# Fitting a minibinder to a terminase-related DNA-binding protein

How do you hold on to a surface that is both charged and greasy? Our target, a terminase gpP N-terminus-related DNA-binding protein from Actinomycetes, mixes arginines and lysines with exposed aromatic and aliphatic side chains. Covering nonpolar surface is favorable, but stripping water from a charge is costly unless it finds a partner.

Here is the target: MNVSYSREQRREALKVYRRTGSVTKTILLLGYPGRWTLHKWIREAGKPVSKPKRAQRLTHYPFKTKLSAVEMFSKGARPGQIASQLGLRSPMSVYSWVERYRQEGEWGLMSRKERG

And here is the starting binder, 77 residues long: SELMRMLRNAIEHFAYVSRQYQRRLNGEADPADSEDDEDMSDEERLARMRRIMRRIFEEILELMRMIIRQRRRENNQ

This is the structural model for those sequences.
Amino acid sequence: MNVSYSREQRREALKVYRRTGSVTKTILLLGYPGRWTLHKWIREAGKPVSKPKRAQRLTHYPFKTKLSAVEMFSKGARPGQIASQLGLRSPMSVYSWVERYRQEGEWGLMSRKERG
Amino acid sequence: SELMRMLRNAIEHFAYVSRQYQRRLNGEADPADSEDDEDMSDEERLARMRRIMRRIFEEILELMRMIIRQRRRENNQ
């Protein structure tokens, strides 16, 4: 897909997106751009373009915690339940670990240090 | 039924990930949680979320097929 869009086209698409709240509806209404192009424009137009690097520390979760999350997910536990029970800051990590486990098994759940 | 419960669960997982995907597109995403994702770009995160959503959607479709097949067997007694 090598179609070039003007600044005015991008601006109009973002305006329509703000009204509809939906990428799909926006494309249906305007007939452009492609879905991934609109996602890109939305991201670029979102929060401030440059952010200072945050000093916030990411959480290191042990391998056993990640494995437990994957096991709970396989038994149908909801993401909020898993996060609460295992002390996760975000339930989204569970879905990431499930995907890694599917691709690489237990190896996908090991940190760089644990592989080592 | 067990299949219907599994289907409801899958739909809920899809809805949750879809909401988080939309929030990240809008610049409203929560801060990163795990060090495993420390150097991942936003593009890579979005791509991973799309893969997760596609896998869940495929599971939903399979569960629907299984439910339809089960009903057809029950009707053919």

Nothing here is measured in a laboratory: structures and binding effects alike are computed predictions.

The binder presents two helices and an acidic loop between them. Mutations always refer to the binder. We compare each variant with the baseline, the best design so far, and carry mutations forward only when the variant ranks better.

## Where the two helices meet the target

We begin with Y16M/G27Y. Y16, on the first helix, rests against the target's P91, M92 and Y95, while G27, in the loop, just grazes target K47. The variant ranks worse, and the model cannot place it reliably. Losing the ring may matter, but so may losing a flexible glycine.

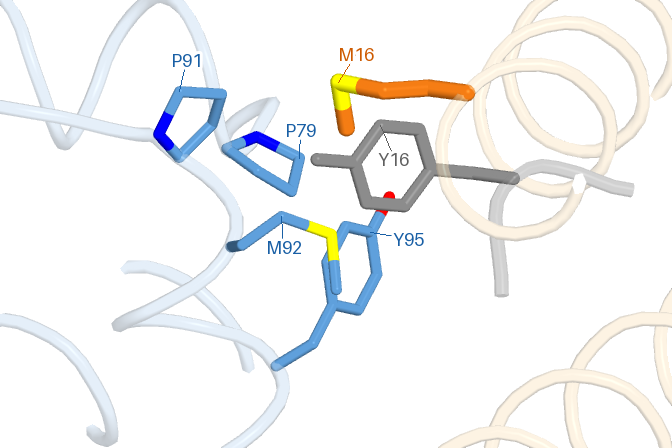
Y16M beside target P79, P91, M92 and Y95, with the old side chain gray, the new one orange and target residues blue. Each close-up shows one of several predicted models, with close polar atoms joined by dashes; some don't hold up in repeat predictions, and the text doesn't count them.

Next comes R55E, on the second helix. R55 forms a salt bridge with target E99 and lies against target R102, despite their like charges. The mutation is predicted to impair binding. No dependable pose emerges, but plausibly attraction to E99 has turned into repulsion.

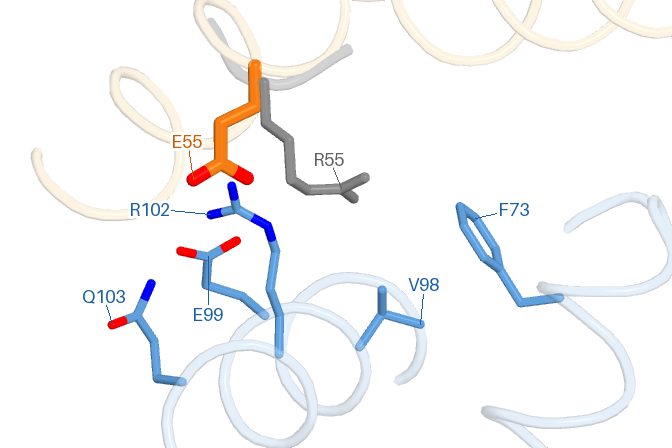
R55E, laid onto the earlier pose, near target E99, R102 and Q103.

Y16W enlarges the ring that sits on the target's P91, M92 and Y95. It scores below the baseline. The binder's placement is uncertain, so we can only suspect that tryptophan is too bulky for this spot.

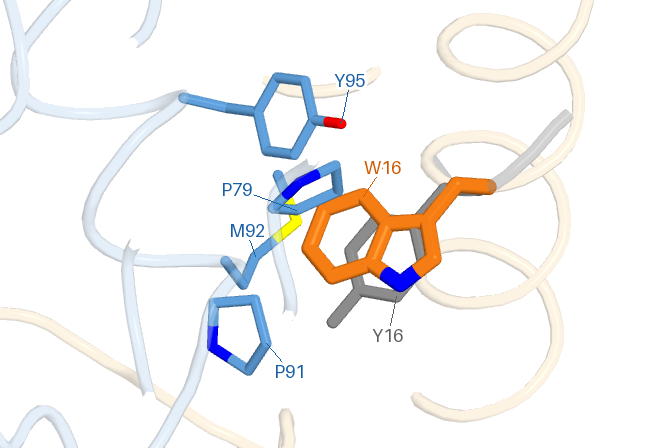
Y16W, laid onto the earlier pose, with target P79, P91, M92 and Y95.

Y16F/R48N removes that ring's hydroxyl and replaces a second-helix arginine, which hydrogen-bonds to target S96 close to the positive target R100. Predicted binding is essentially unchanged, and we keep the starting design. In a shifted pose, F16 retains the tyrosine's neighbors and adds target P79, N48 has no lasting partner, and binder D36 hydrogen-bonds to target W97. The hydroxyl looks dispensable, although the two mutations could offset each other.

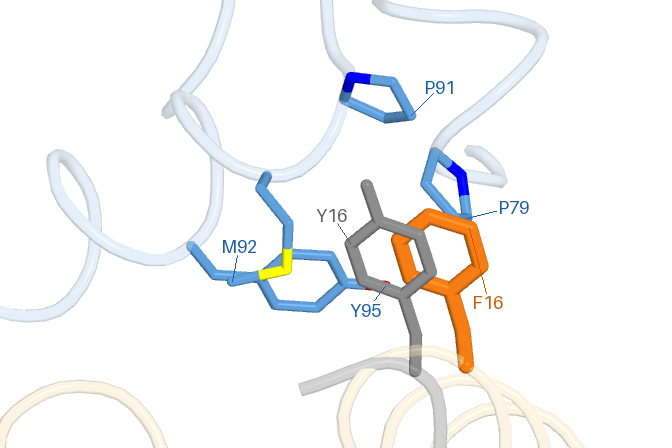
Y16F among target P79, P91, M92 and Y95.

Now consider E38Q/I52R. The loop's E38 touches target L58, and I52, on the second helix, leans on target Y95 and E99. The result is a large predicted loss, with no trustworthy arrangement of the complex. Forcing a charge into the isoleucine's snug position is a likely cost, though the loop also loses an acid.

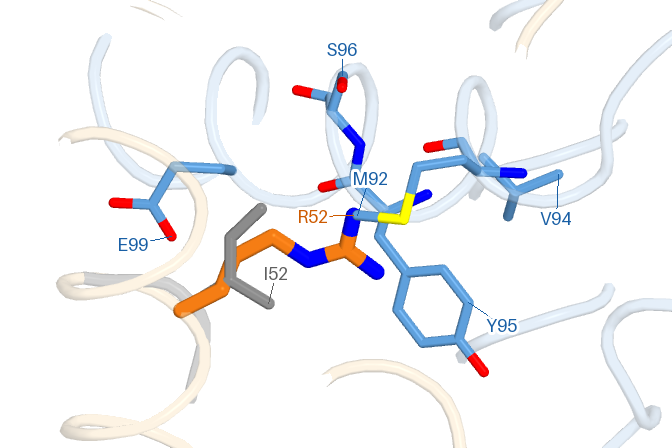
I52R, laid onto the earlier pose, near target M92, Y95 and E99.

E59D shortens a second-helix acid that has no persistent contact with the target. This variant ranks better and becomes the baseline. The binder repositions, and D59 forms a salt bridge with target R102. Binder N9 and E12 gain contacts with target G76 and R78, respectively, while I52 loses touch with target E99. The new charge pair probably helps, perhaps along with the repositioning.

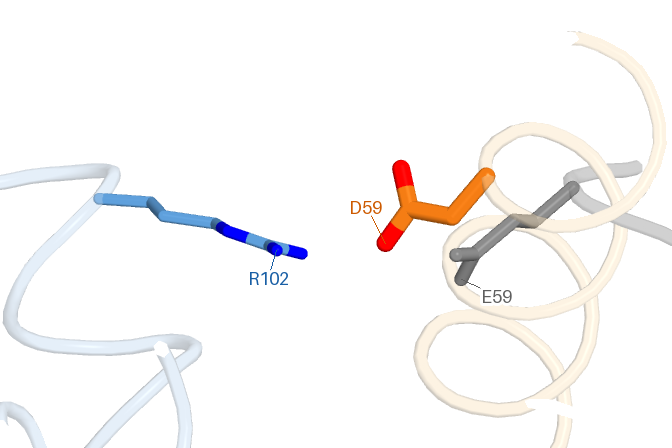
E59D and target R102.

## Along the first helix

R24K/L25P changes two residues near the end of this helix, neither consistently touching the target in the current baseline. It scores far below that baseline, and its docking is unresolved. Lost contacts offer no explanation. Proline, which lacks the backbone hydrogen a helix uses, may distort the binder itself.

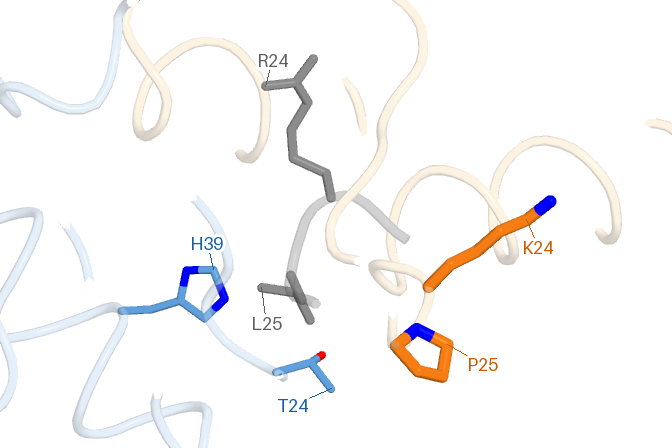
R24K/L25P, laid onto the earlier pose, with target T24 and H39.

R5D/Y16D introduces two acids. R5 only brushes the target's K75 and G76, whereas Y16 now covers target P79, P91, M92 and Y95. Predicted binding is sharply reduced, and the model settles on no clear pose. Aspartate is a poor match for that largely nonpolar patch, although R5D may share the blame.

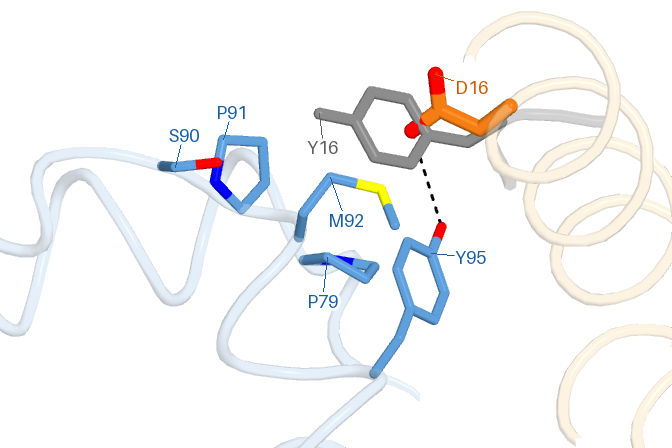
Y16D beside target P79, P91, M92 and Y95.

What about H13D? The histidine touches the target's F73, R78, P79 and Y95, and hydrogen-bonds to both Y95 and the backbone of target A77. We get a large predicted gain, and H13D joins E59D in the baseline. D13 keeps the bond to Y95 and forms a salt bridge with R78. As the binder resettles, N9 leaves target G76 for a hydrogen bond with R78, and loop residues D33 and D36 engage target S90 and T59. Pairing with the arginine apparently outweighs the lost ring contacts.

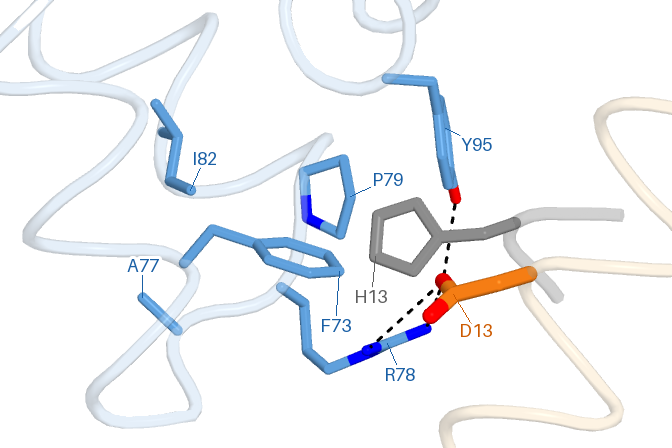
H13D with target F73, A77, R78, P79 and Y95.

D13F/Y21A replaces that aspartate, the partner of target R78 and Y95, and trims a tyrosine that makes no regular target contact. The variant ranks far worse and yields no credible pose. Phenylalanine can supply neither the salt bridge nor the hydrogen bond, but Y21A could also weaken the binder's fold.

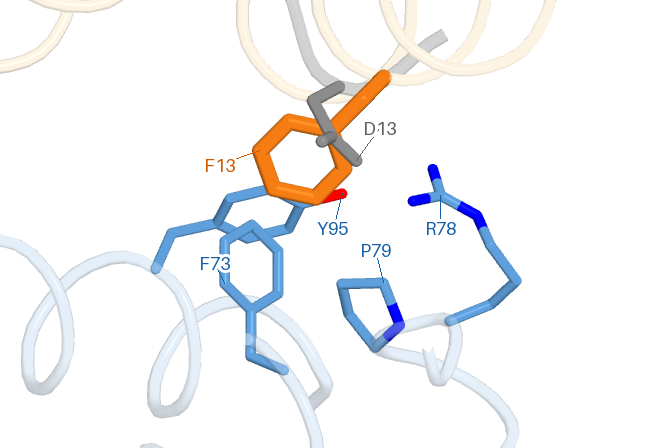
D13F, laid onto the earlier pose, near target F73, R78, P79 and Y95.

## The second helix, opposite target E99 and R102

R55H exchanges the arginine that pairs with target E99 and flanks target R102. It scores about level with the baseline and is not kept. H55 hydrogen-bonds to E99 and still touches R102, while binder D36 loses contacts with target H60 and Y61. A hydrogen bond seems able to stand in for the salt bridge.

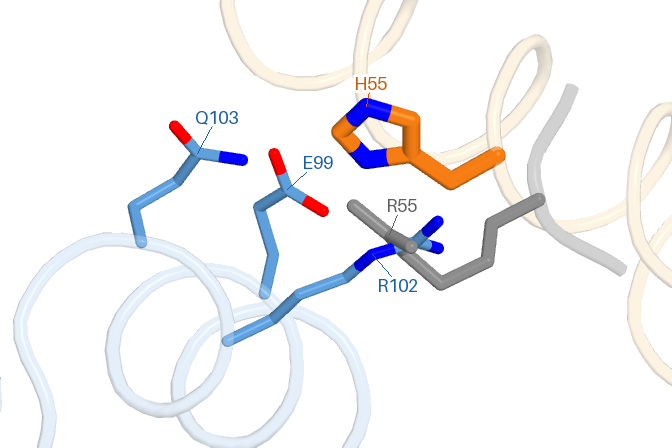
R55H facing target E99, R102 and Q103.

R55V puts a small, branched hydrocarbon in the same place between target E99 and R102. It is predicted to impair binding severely. The binder moves, and V55 touches R102 but offers E99 nothing. Together with the glutamate and histidine results, this suggests that E99 needs a hydrogen-bond donor here; valine's low helix propensity may add to the cost.

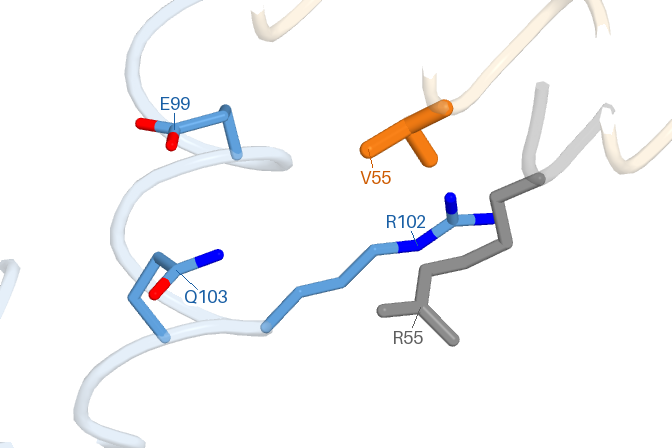
R55V with target E99, R102 and Q103.

One turn along, D59Y replaces the acid paired with target R102. Again the predicted loss is large. Y59 finds no stable partner, and in the altered pose binder N9 and D13 lose their bonds to target R78. A new salt bridge from binder R51 to target E99 evidently does not compensate. D59 may therefore help position the whole binder.

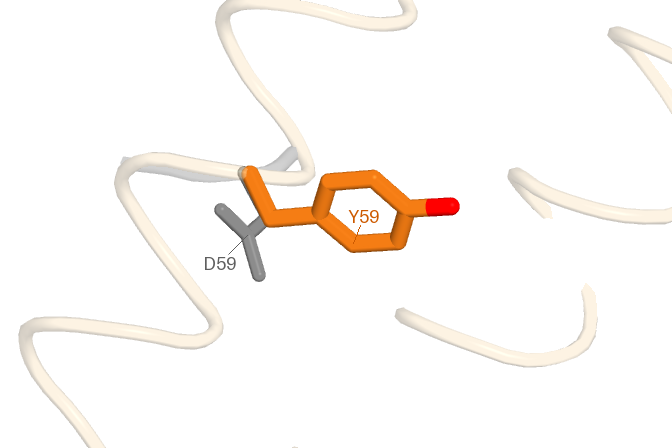
D59Y, with the old binder laid onto the new pose and no target residue near enough to be drawn.

## The loop and its flanking helices

R24K now appears alone, at a position with no sustained target contact. Predicted binding is about the same, so the baseline stands. K24 is also unengaged, while the loop trades some contacts for others around target T59, H60 and Y61. This points to proline as the trouble in R24K/L25P, although the baseline has changed since then.

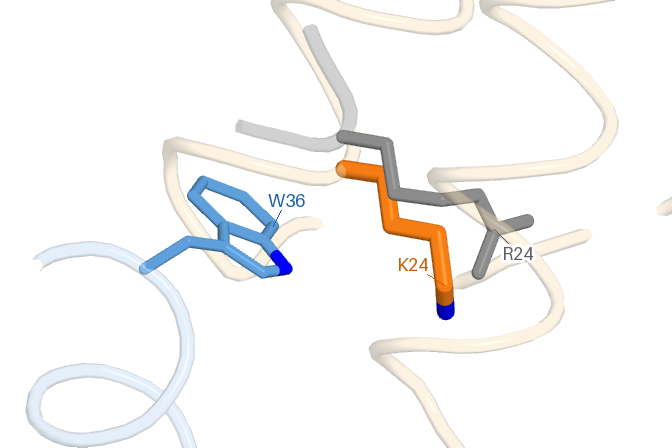
R24K and target W36.

L25H replaces a leucine that now only skims target R35. The ranking hardly moves, and the mutation is set aside. The binder shifts, with H25 making no consistent contact. Leucine itself seems unnecessary, which fits the idea that proline harms the backbone.

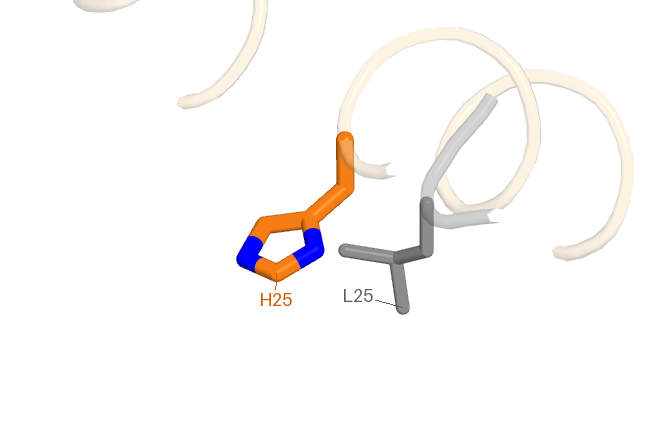
L25H, with no target residue near enough to be drawn.

E35R/R55P reverses the charge of a loop residue now hydrogen-bonded to target S96 and replaces the arginine paired with target E99. This variant scores far below the baseline. In the rearranged complex, R35 touches target H60 and makes a backbone hydrogen bond with target T59, while P55 scarcely reaches target R102. Binder D36 and R51 gain salt bridges to target R100 and E99, but D36 loses its hold on target T59, H60 and Y61. A mid-helix proline that cannot bond to E99 is a likely cause, though the charge reversal may contribute.

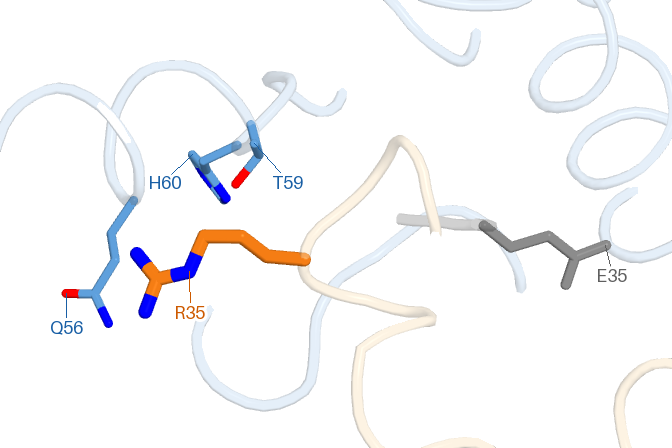
E35R near target Q56, T59 and H60, with the old binder laid onto the new pose.

D37E/R48L lengthens a loop acid that pairs with target K66 and touches target S111. It also replaces the arginine that now presses against the like-charged target R100. The pair is predicted to improve binding, and both mutations are kept. E37 has no enduring contact, while L48 nestles against target S96 and E99. With the pose adjusted, binder E35 engages target T59, Y61 and R89, and D36 leaves target T59 and H60. Relieving repulsion while adding nonpolar contact is a reasonable explanation, but neither mutation is tested alone.

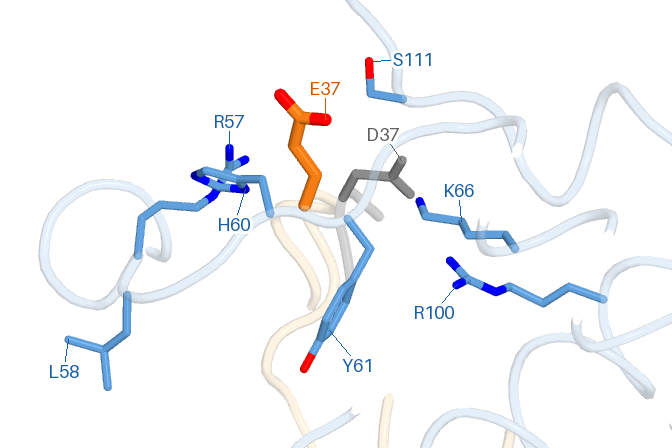
D37E with target H60, Y61, K66, R100 and S111.

## The interface as a whole

The best design carries H13D/D37E/R48L/E59D. It ranks far better than the start, and its interface is predicted with confidence.

Its sequence is: SELMRMLRNAIEDFAYVSRQYQRRLNGEADPADSEDEEDMSDEERLALMRRIMRRIFEDILELMRMIIRQRRRENNQ

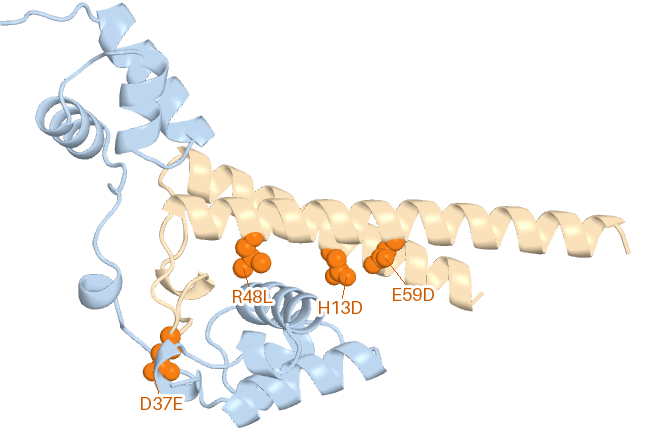
The final complex, with the target pale blue, the binder pale orange and side chains that differ from the start as orange spheres.

So what does this target want? The predictions favor a nonpolar center ringed by matched polar groups. Binder Y16, V17, M49 and I52 cover the patch formed by target P91, M92 and Y95, with L48 nearby on target S96 and E99. Position 16 seems to suit a ring the size of tyrosine or phenylalanine.

Around that center, the predictions favor aspartate at binder position 13, joining E12 against target R78, and a donor such as arginine or histidine at position 55 for target E99. Aspartate is also favored at 59, although its salt bridge to target R102 is not among the final contacts. In the loop, binder E35 and D36 pair with target R89 and K66, while positions 24 and 25 tolerate modest changes.

The predictions argue against tryptophan at binder position 16, glutamate or valine at 55, and tyrosine at 59. Less directly, because these mutations come in pairs, they also warn against removing the acid at 13, putting charges into the nonpolar center, and placing proline in either helix.